Interviewer: The binder covers a patch of strands and loops on a glyoxalase-like domain-containing protein.

The target sequence is: MRLDQIVVDCRNPAALARFWAGLLGGTAVDRALGWSHVEPPGWPRISFQPVPEDKRVKNRLHLDVGVDDIRAAVEVAVGLGATASGAIVTDEQGSFQVVHDPERNEFCFVTAAEVS

The starting design, a 75-residue minibinder, is: GREELKQMFLKYFRENAKKYGAEAGGNFIAALQLITRHFIADNGLTSSTQDMLFDLLENPDFMRFLERLFYELTN

Folding the sequences together gives this model.
């Protein structure tokens, strides 16, 4: 088995594809019937499927985006239209920060714990 | 191939146009969005096969054909 793509149901595929392209790299591509996608370097394709309903409840699937500097990553994401949720949390496994994309989908920036 | 995908999609379209046409309130584009979403899901299309489908749907002659077919099937 392999991961072929991740499909995100959303209200505005073109805009959401551009958010994730700005964050992860790659170029947003718009297709027929309101579909969009991006192929970020080192990531599976992320496709954005138009649906008529708004998000009503928190995600049941949650992406963790590995970064070297969470604070810098949050600044970039917010500049692209994301919202930070809470503070950076640190435990013995590492650090994470919950972020909402422009359609309120939760994801995290994460770093692993340093071994010293 | 591409011709096999086109025929699979047309078969699915003919079988489902009335159902999704009703759900879409008789709107062709809204119905086609529903038909296409369910076709992709029901047939487990890979990203590369989806690209071939979107290439086909971006052809204006094919879109005009589908629109005429939609109204024939739903009236």
């Amino acid at each position: 088995m392999r991961l072929d793509q991740i499909v995100v149901d959303c209200r505005n595929p073109a805009a959401l594809a551009r958010f994730w392209a700005g964050l992860l790299g790659g170029t947003a591509v718009d297709r027929a019937l309101g579909w969009s996608h991006v192929e970020p370097p080192g990531w599976p394709r992320i496709s954005f499927q138009p649906v008529p309903e708004d998000k009503r409840v928190k995600n049941r699937l949650h992406l963790d985006v590995g970064v070297d500097d969470i604070r810098a990553a949050v600044e970039v994401a917010v500049g692209l239209g994301a919202t930070a949720s809470g503070a950076i949390v640190t435990d013995e496994q590492g650090s994470f920060q919950v972020v909402h994309d422009p359609e309120r989908n939760e994801f995290c920036f994460v770093t692993a714990a340093e071994v010293s | 191939g591409r011709e096999e995908l086109k025929q699979m999609f047309l078969k699915y379209f003919r079988e489902n146009a009335k159902k999704y046409g009703a759900e879409a309130g008789g709107n062709f584009i809204a119905a086609l969005q529903l038909i296409t979403r369910h076709f992709i899901a029901d047939n487990g299309l890979t990203s590369s096969t989806q690209d071939m489908l979107f290439d086909l749907l971006e052809n204006p002659d094919f879109m005009r054909f589908l629109e005429r077919l939609f109204y024939e099937l739903t009236n």

How do they meet?

Designer: The binder's second helix lies against target Leu33, Trp35, Gln49 and Val51. Its third helix meets a more polar area around target Asp4, Gln5, Arg31 and Arg45. Every structure and outcome here comes from computation, with nothing measured in an assay.

Interviewer: Is the F54Q mutant predicted to bind less well than the starting design?

Designer: Yes, less well. Binder Phe54, in the third helix, rests against target Arg31, Ala32 and Trp35. Glutamine adds a hydrogen bond to the Ala32 backbone but loses Trp35, suggesting that the aromatic contact is worth more.

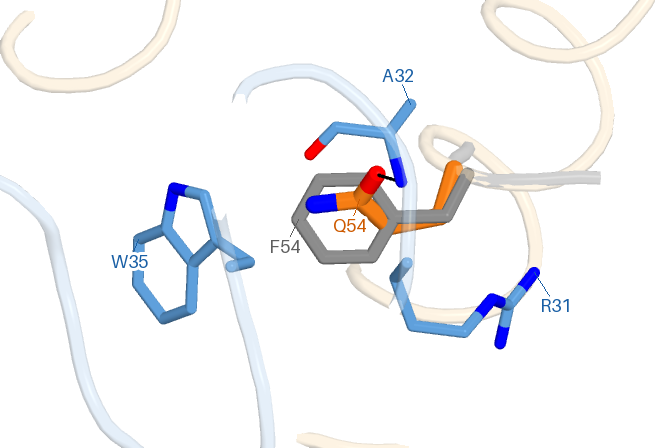
F54Q beside target Arg31, Ala32 and Trp35, with the old side chain gray, the new one orange and target residues blue. Dashes in these pictures mark polar contacts in a single prediction; the text counts only contacts that most of the models share.

Interviewer: What do T36V and L56M together do to predicted binding?

Designer: They strengthen it, and this mutant becomes the running best. Binder Thr36 touches target Leu33; valine, with a methyl replacing the hydroxyl, also reaches Trp35. Binder Ile29 now meets Leu33 too, while neither side chain at 56 steadily touches the target. Better nonpolar packing is plausible, but neither mutation can take the credit alone.

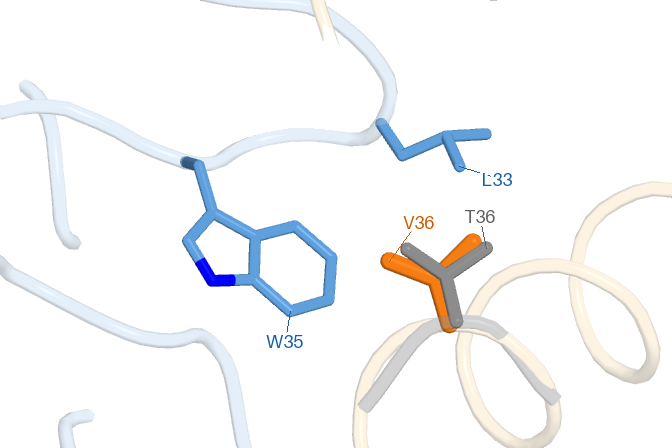
T36V beside target Leu33 and Trp35.

Interviewer: Do R37M and S47W leave predicted binding unchanged?

Designer: No, it drops sharply. Binder Arg37 lies across target Trp35, Gln49 and Val51, whereas methionine keeps only Gln49. Tryptophan at 47 retains the backbone hydrogen bond to target Asp4 but loses the one from serine's hydroxyl. Either change could be responsible.

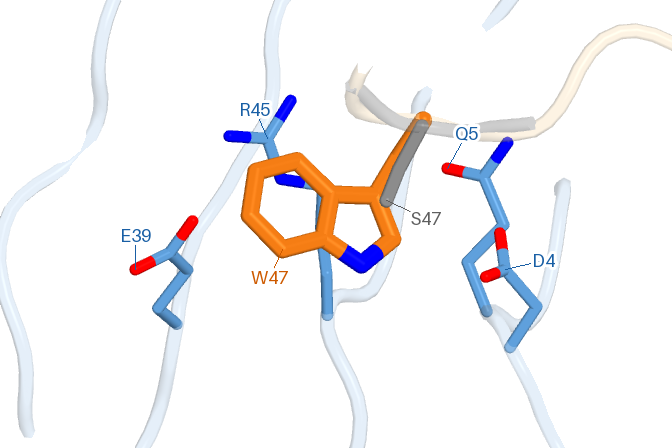
S47W beside target Asp4, Gln5, Glu39 and Arg45.

Interviewer: Following R68D, how does the mutant compare with the running best?

Designer: It is predicted to bind better, so Asp68 stays. This position in the fourth helix has no lasting target contact with either side chain, so the contacts don't explain the gain.

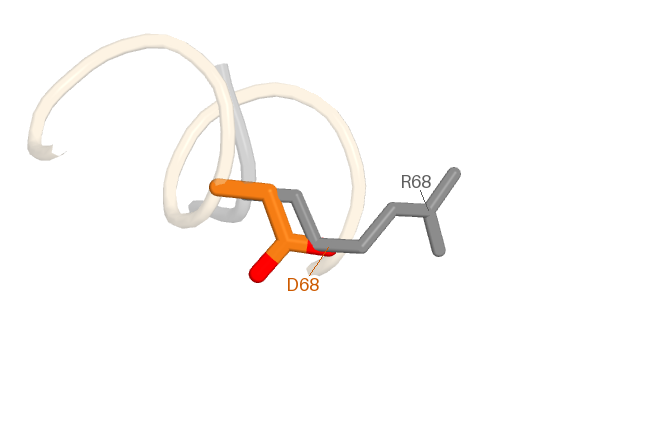
R68D, with no target residue close enough to draw.

Interviewer: Does T46R reduce the binder's hold?

Designer: Yes, the modelled hold is reduced. Binder Thr46, in the loop before the third helix, only grazes target Asp4. Arginine puts a positive charge near target Arg2, and the two probably repel.

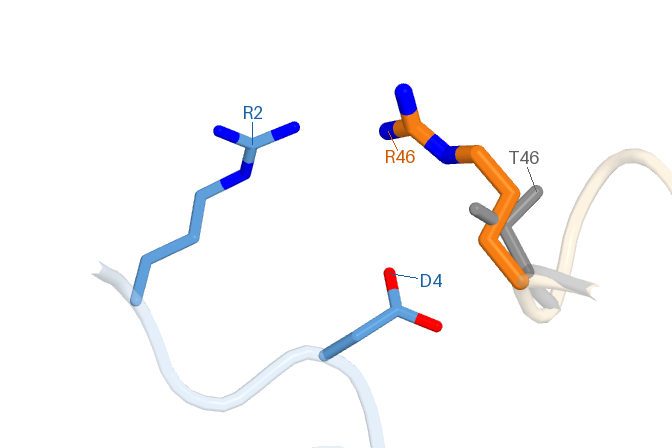
T46R beside target Arg2 and Asp4.

Interviewer: Does the L32K mutant bind less well than the running best?

Designer: Yes, far less well in the prediction. Lysine still touches target Leu33, as binder Leu32 does, but binder Ile29 loses Leu33, and binder Val36 and Arg37 lose target Trp35. A charge beside this nonpolar patch may unsettle the second helix.

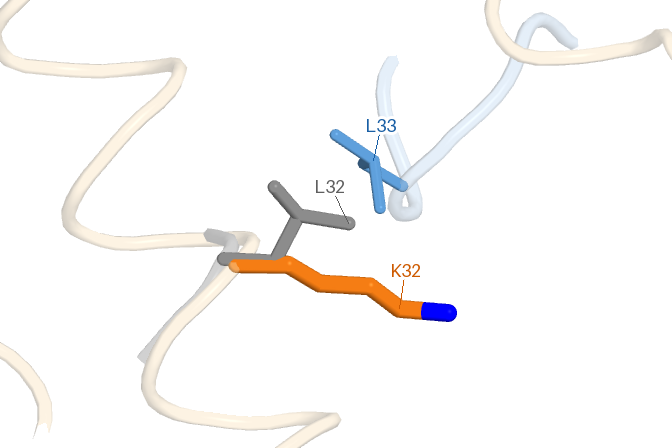
L32K beside target Leu33.

Interviewer: What does I29D do to binding?

Designer: It weakens predicted binding. Binder Ile29 leans on target Leu33, while aspartate makes no steady contact. A short, charged side chain is presumably a poor partner for leucine.

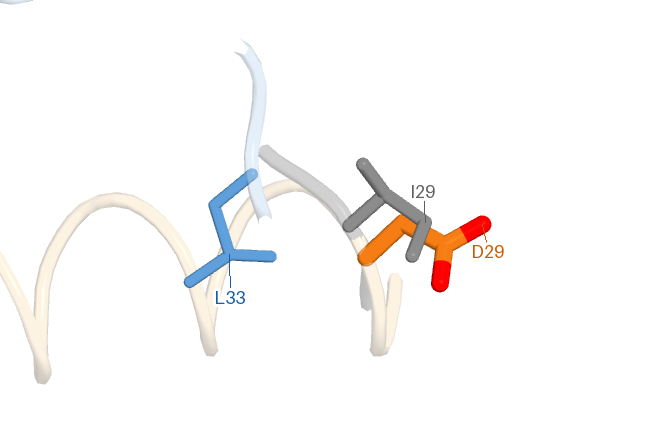
I29D beside target Leu33.

Interviewer: Does Q33K leave binding unchanged?

Designer: No, computed binding goes down. Binder Gln33 both rests on target Leu33 and hydrogen-bonds to its backbone. Lysine keeps the packing without the bond, and the same neighbouring contacts disappear as with L32K. The amide may help hold the helix in place.

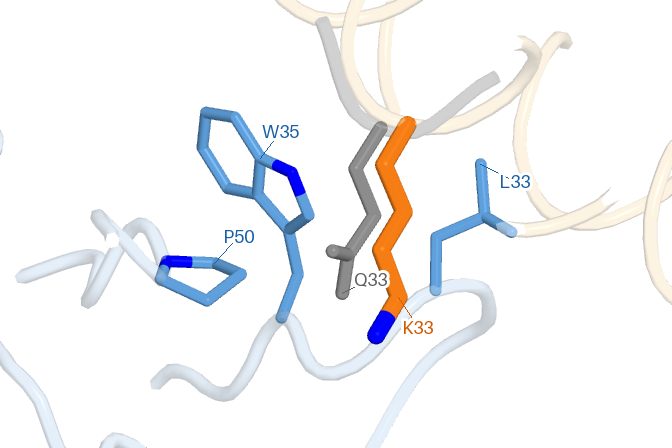
Q33K beside target Leu33, Trp35 and Pro50.

Interviewer: After E58G, how does the mutant compare with the running best?

Designer: It is expected to bind much worse. Binder Glu58 forms a salt bridge with target Arg31, hydrogen-bonds to the target's Ala32 backbone and packs against both residues. Glycine merely brushes Ala32, and the second helix also loses contacts. Glycine's flexibility may further destabilize the third helix.

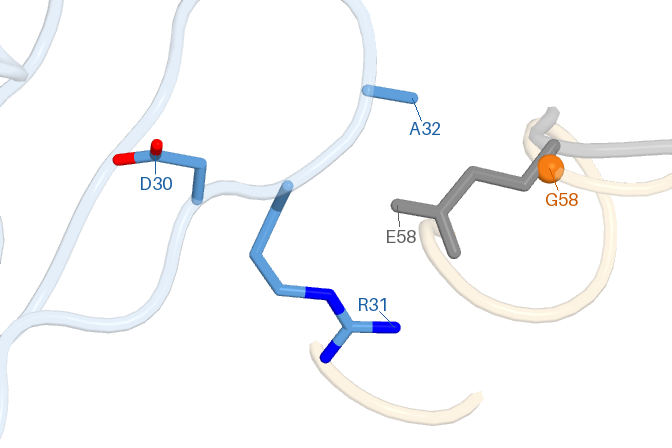
E58G beside target Asp30, Arg31 and Ala32.

Interviewer: Do V36I and R37A together reduce the hold?

Designer: Yes, the predicted hold is greatly reduced. Though larger than valine, isoleucine at 36 hardly touches target Leu33 and Trp35. Alanine at 37 gives up target Trp35 and Val51 and only skims Gln49. Both positions lose packing, so the blame can't be separated.

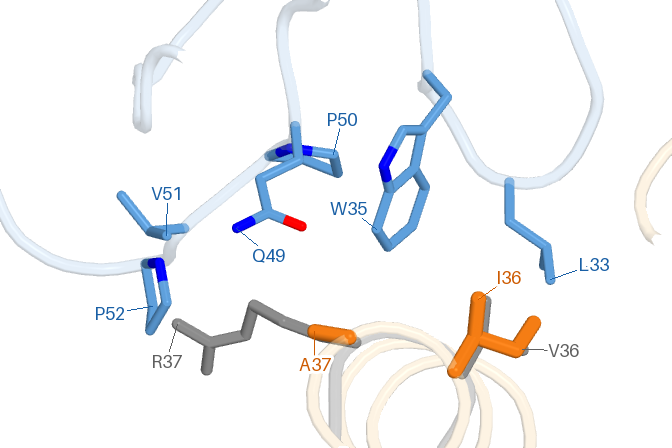
V36I and R37A beside target Leu33, Trp35, Gln49, Pro50, Val51 and Pro52.

Interviewer: Does the mutant with I40W and T46N bind less well than the running best?

Designer: Yes, less well as modelled. Tryptophan at 40 touches target Trp35, as isoleucine does, but binder Val36 and Arg37 lose that ring, and binder Ile29 loses target Leu33. Asparagine at 46 just grazes target Asp4 and Gln5. The bulky tryptophan may displace its neighbours, though this pairing can't establish that.

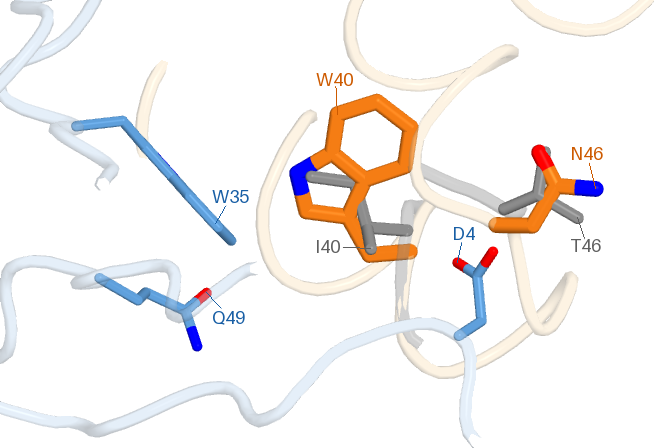
I40W and T46N beside target Asp4, Trp35 and Gln49.

Interviewer: What does I29V do to binding?

Designer: Nothing notable; predicted binding holds steady, and the running best keeps Ile29. Valine makes only slight contact with target Leu33. Set beside I29D, this suggests that nonpolar character matters more here than close packing.

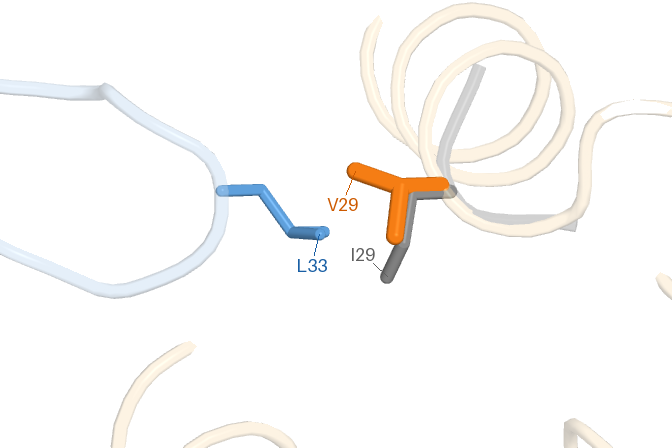
I29V beside target Leu33.

Interviewer: Do R37H and S47D leave binding unchanged?

Designer: No, predicted binding falls steeply. Histidine at 37 hydrogen-bonds to target Gln49 but misses Trp35 and Val51. Aspartate at 47 loses serine's side-chain hydrogen bond to target Asp4 and brings negative charge close to Asp4 and target Glu39. Lost packing and repulsion could both contribute.

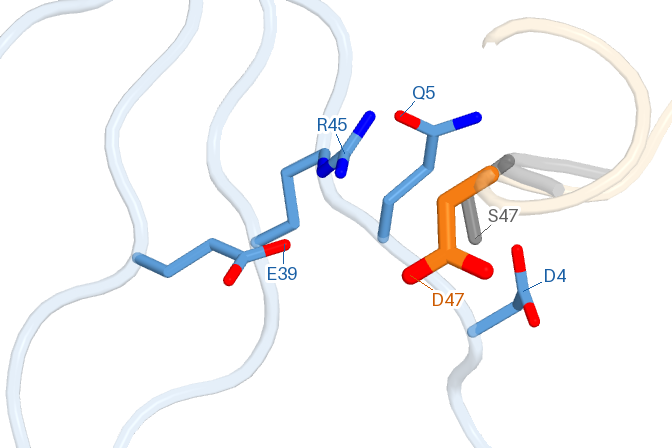
S47D beside target Asp4, Gln5, Glu39 and Arg45.

Interviewer: Following V36T and R37T, how does the mutant compare with the running best?

Designer: Its computed binding is far worse. Returning to threonine at 36 keeps target Leu33 but loses Trp35, and threonine at 37 scarcely reaches target Gln49. Every replacement of binder Arg37 so far shrinks its contact area, suggesting that its length matters, but each comes with a second mutation.

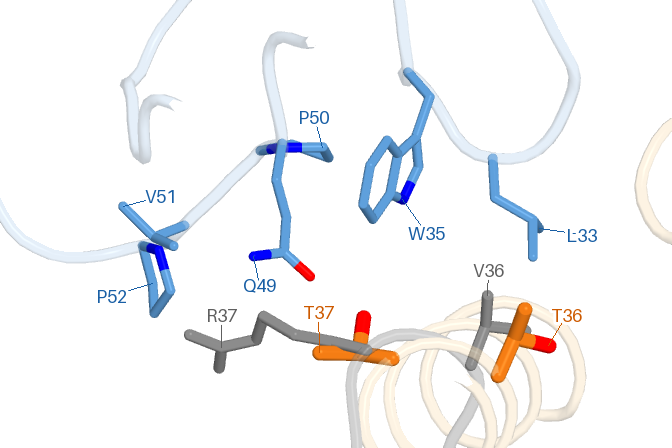
V36T and R37T beside target Leu33, Trp35, Gln49, Pro50, Val51 and Pro52.

Interviewer: Does E58S reduce the hold?

Designer: Yes, the predicted hold is reduced, though less severely than with glycine. Serine loses glutamate's salt bridge to target Arg31 and its hydrogen bond to the target's Ala32 backbone. Both mutants point to a need for glutamate's reach and charge.

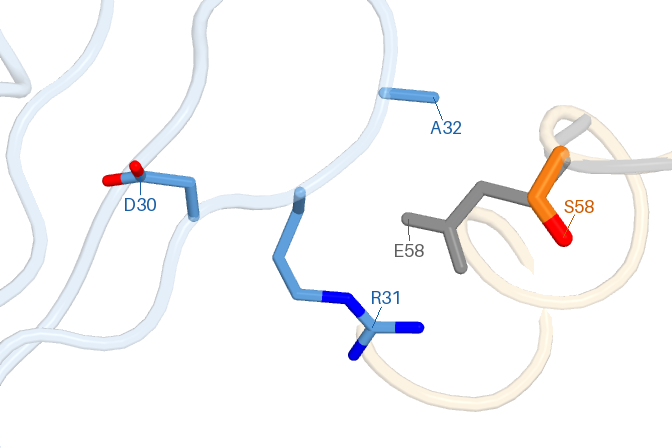
E58S beside target Asp30, Arg31 and Ala32.

Interviewer: Does the T49D mutant bind less well than the running best?

Designer: No, it is predicted to bind better and becomes the new running best. Neither threonine nor aspartate at this third-helix position steadily touches the target, so the contacts offer no explanation. Aspartate often stabilizes the start of a helix, but here that is only a guess.

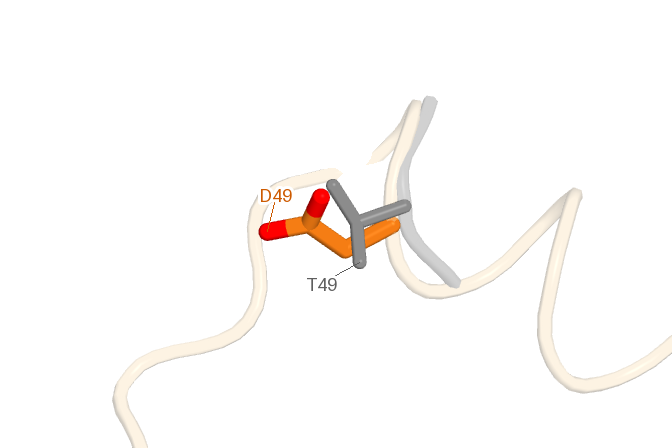
T49D, with no target residue close enough to draw.

Interviewer: What does I40T do to binding?

Designer: It greatly weakens modelled binding. Binder Ile40 sits against target Trp35, which the smaller, polar threonine hardly touches. Binder Arg37 gains a salt bridge to target Glu53, but it and binder Val36 lose Trp35, and binder Ile29 loses target Leu33. Nonpolar cover for that ring appears to outweigh the new bridge.

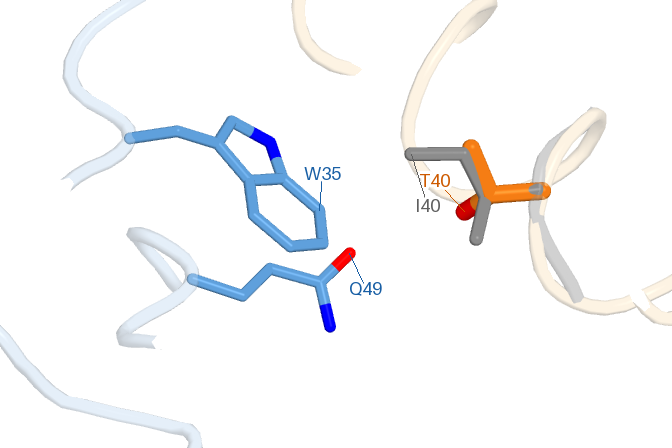
I40T beside target Trp35 and Gln49.

Interviewer: Which design is best overall?

Designer: The one carrying T36V, L56M, R68D and T49D. It is predicted to bind far better than the starting design, with a confidently modelled interface, although only Val36 among those changes steadily touches the target.

Its sequence is: GREELKQMFLKYFRENAKKYGAEAGGNFIAALQLIVRHFIADNGLTSSDQDMLFDMLENPDFMRFLEDLFYELTN

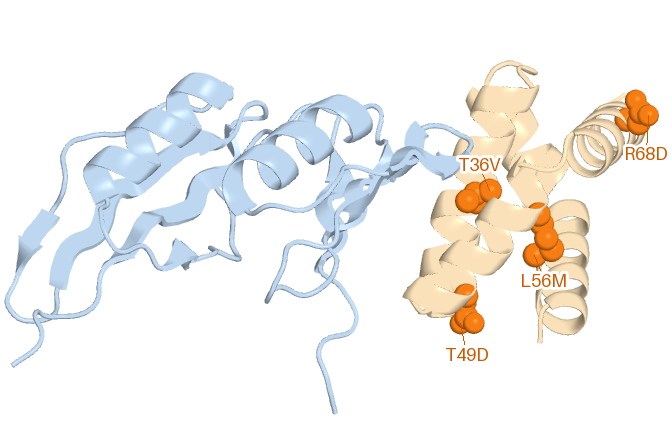
The final complex, with the target pale blue, the binder pale orange and side chains that differ from the start as orange spheres.

Interviewer: So what does this target want from a binder?

Designer: The predictions favor nonpolar cover over target Leu33 and Trp35, supplied by binder Leu32, Val36, Ile40 and the aromatic Phe54, with isoleucine or valine at 29. Binder Gln33 adds a hydrogen bond to the target backbone, and the long Arg37 spans target Trp35, Gln49 and Val51.

On the polar side, they favor binder Glu58 against target Arg31 and Ala32, and probably a small hydrogen-bonding Ser47 beside target Asp4. Binder Asp51 pairs with target Arg31 and Arg45, binder Asp55 with Arg31, and binder Gln50 with target Gln5, though no mutant probes those binder positions.

They disfavor charged replacements at binder positions 29, 32 and 33, polar ones at 40 and 54, short side chains at 58, and positive charge near target Arg2. On the less certain evidence of paired mutations, they also argue against shortening binder Arg37, adding bulk at 40 or 47, and placing an acid near target Asp4 and Glu39.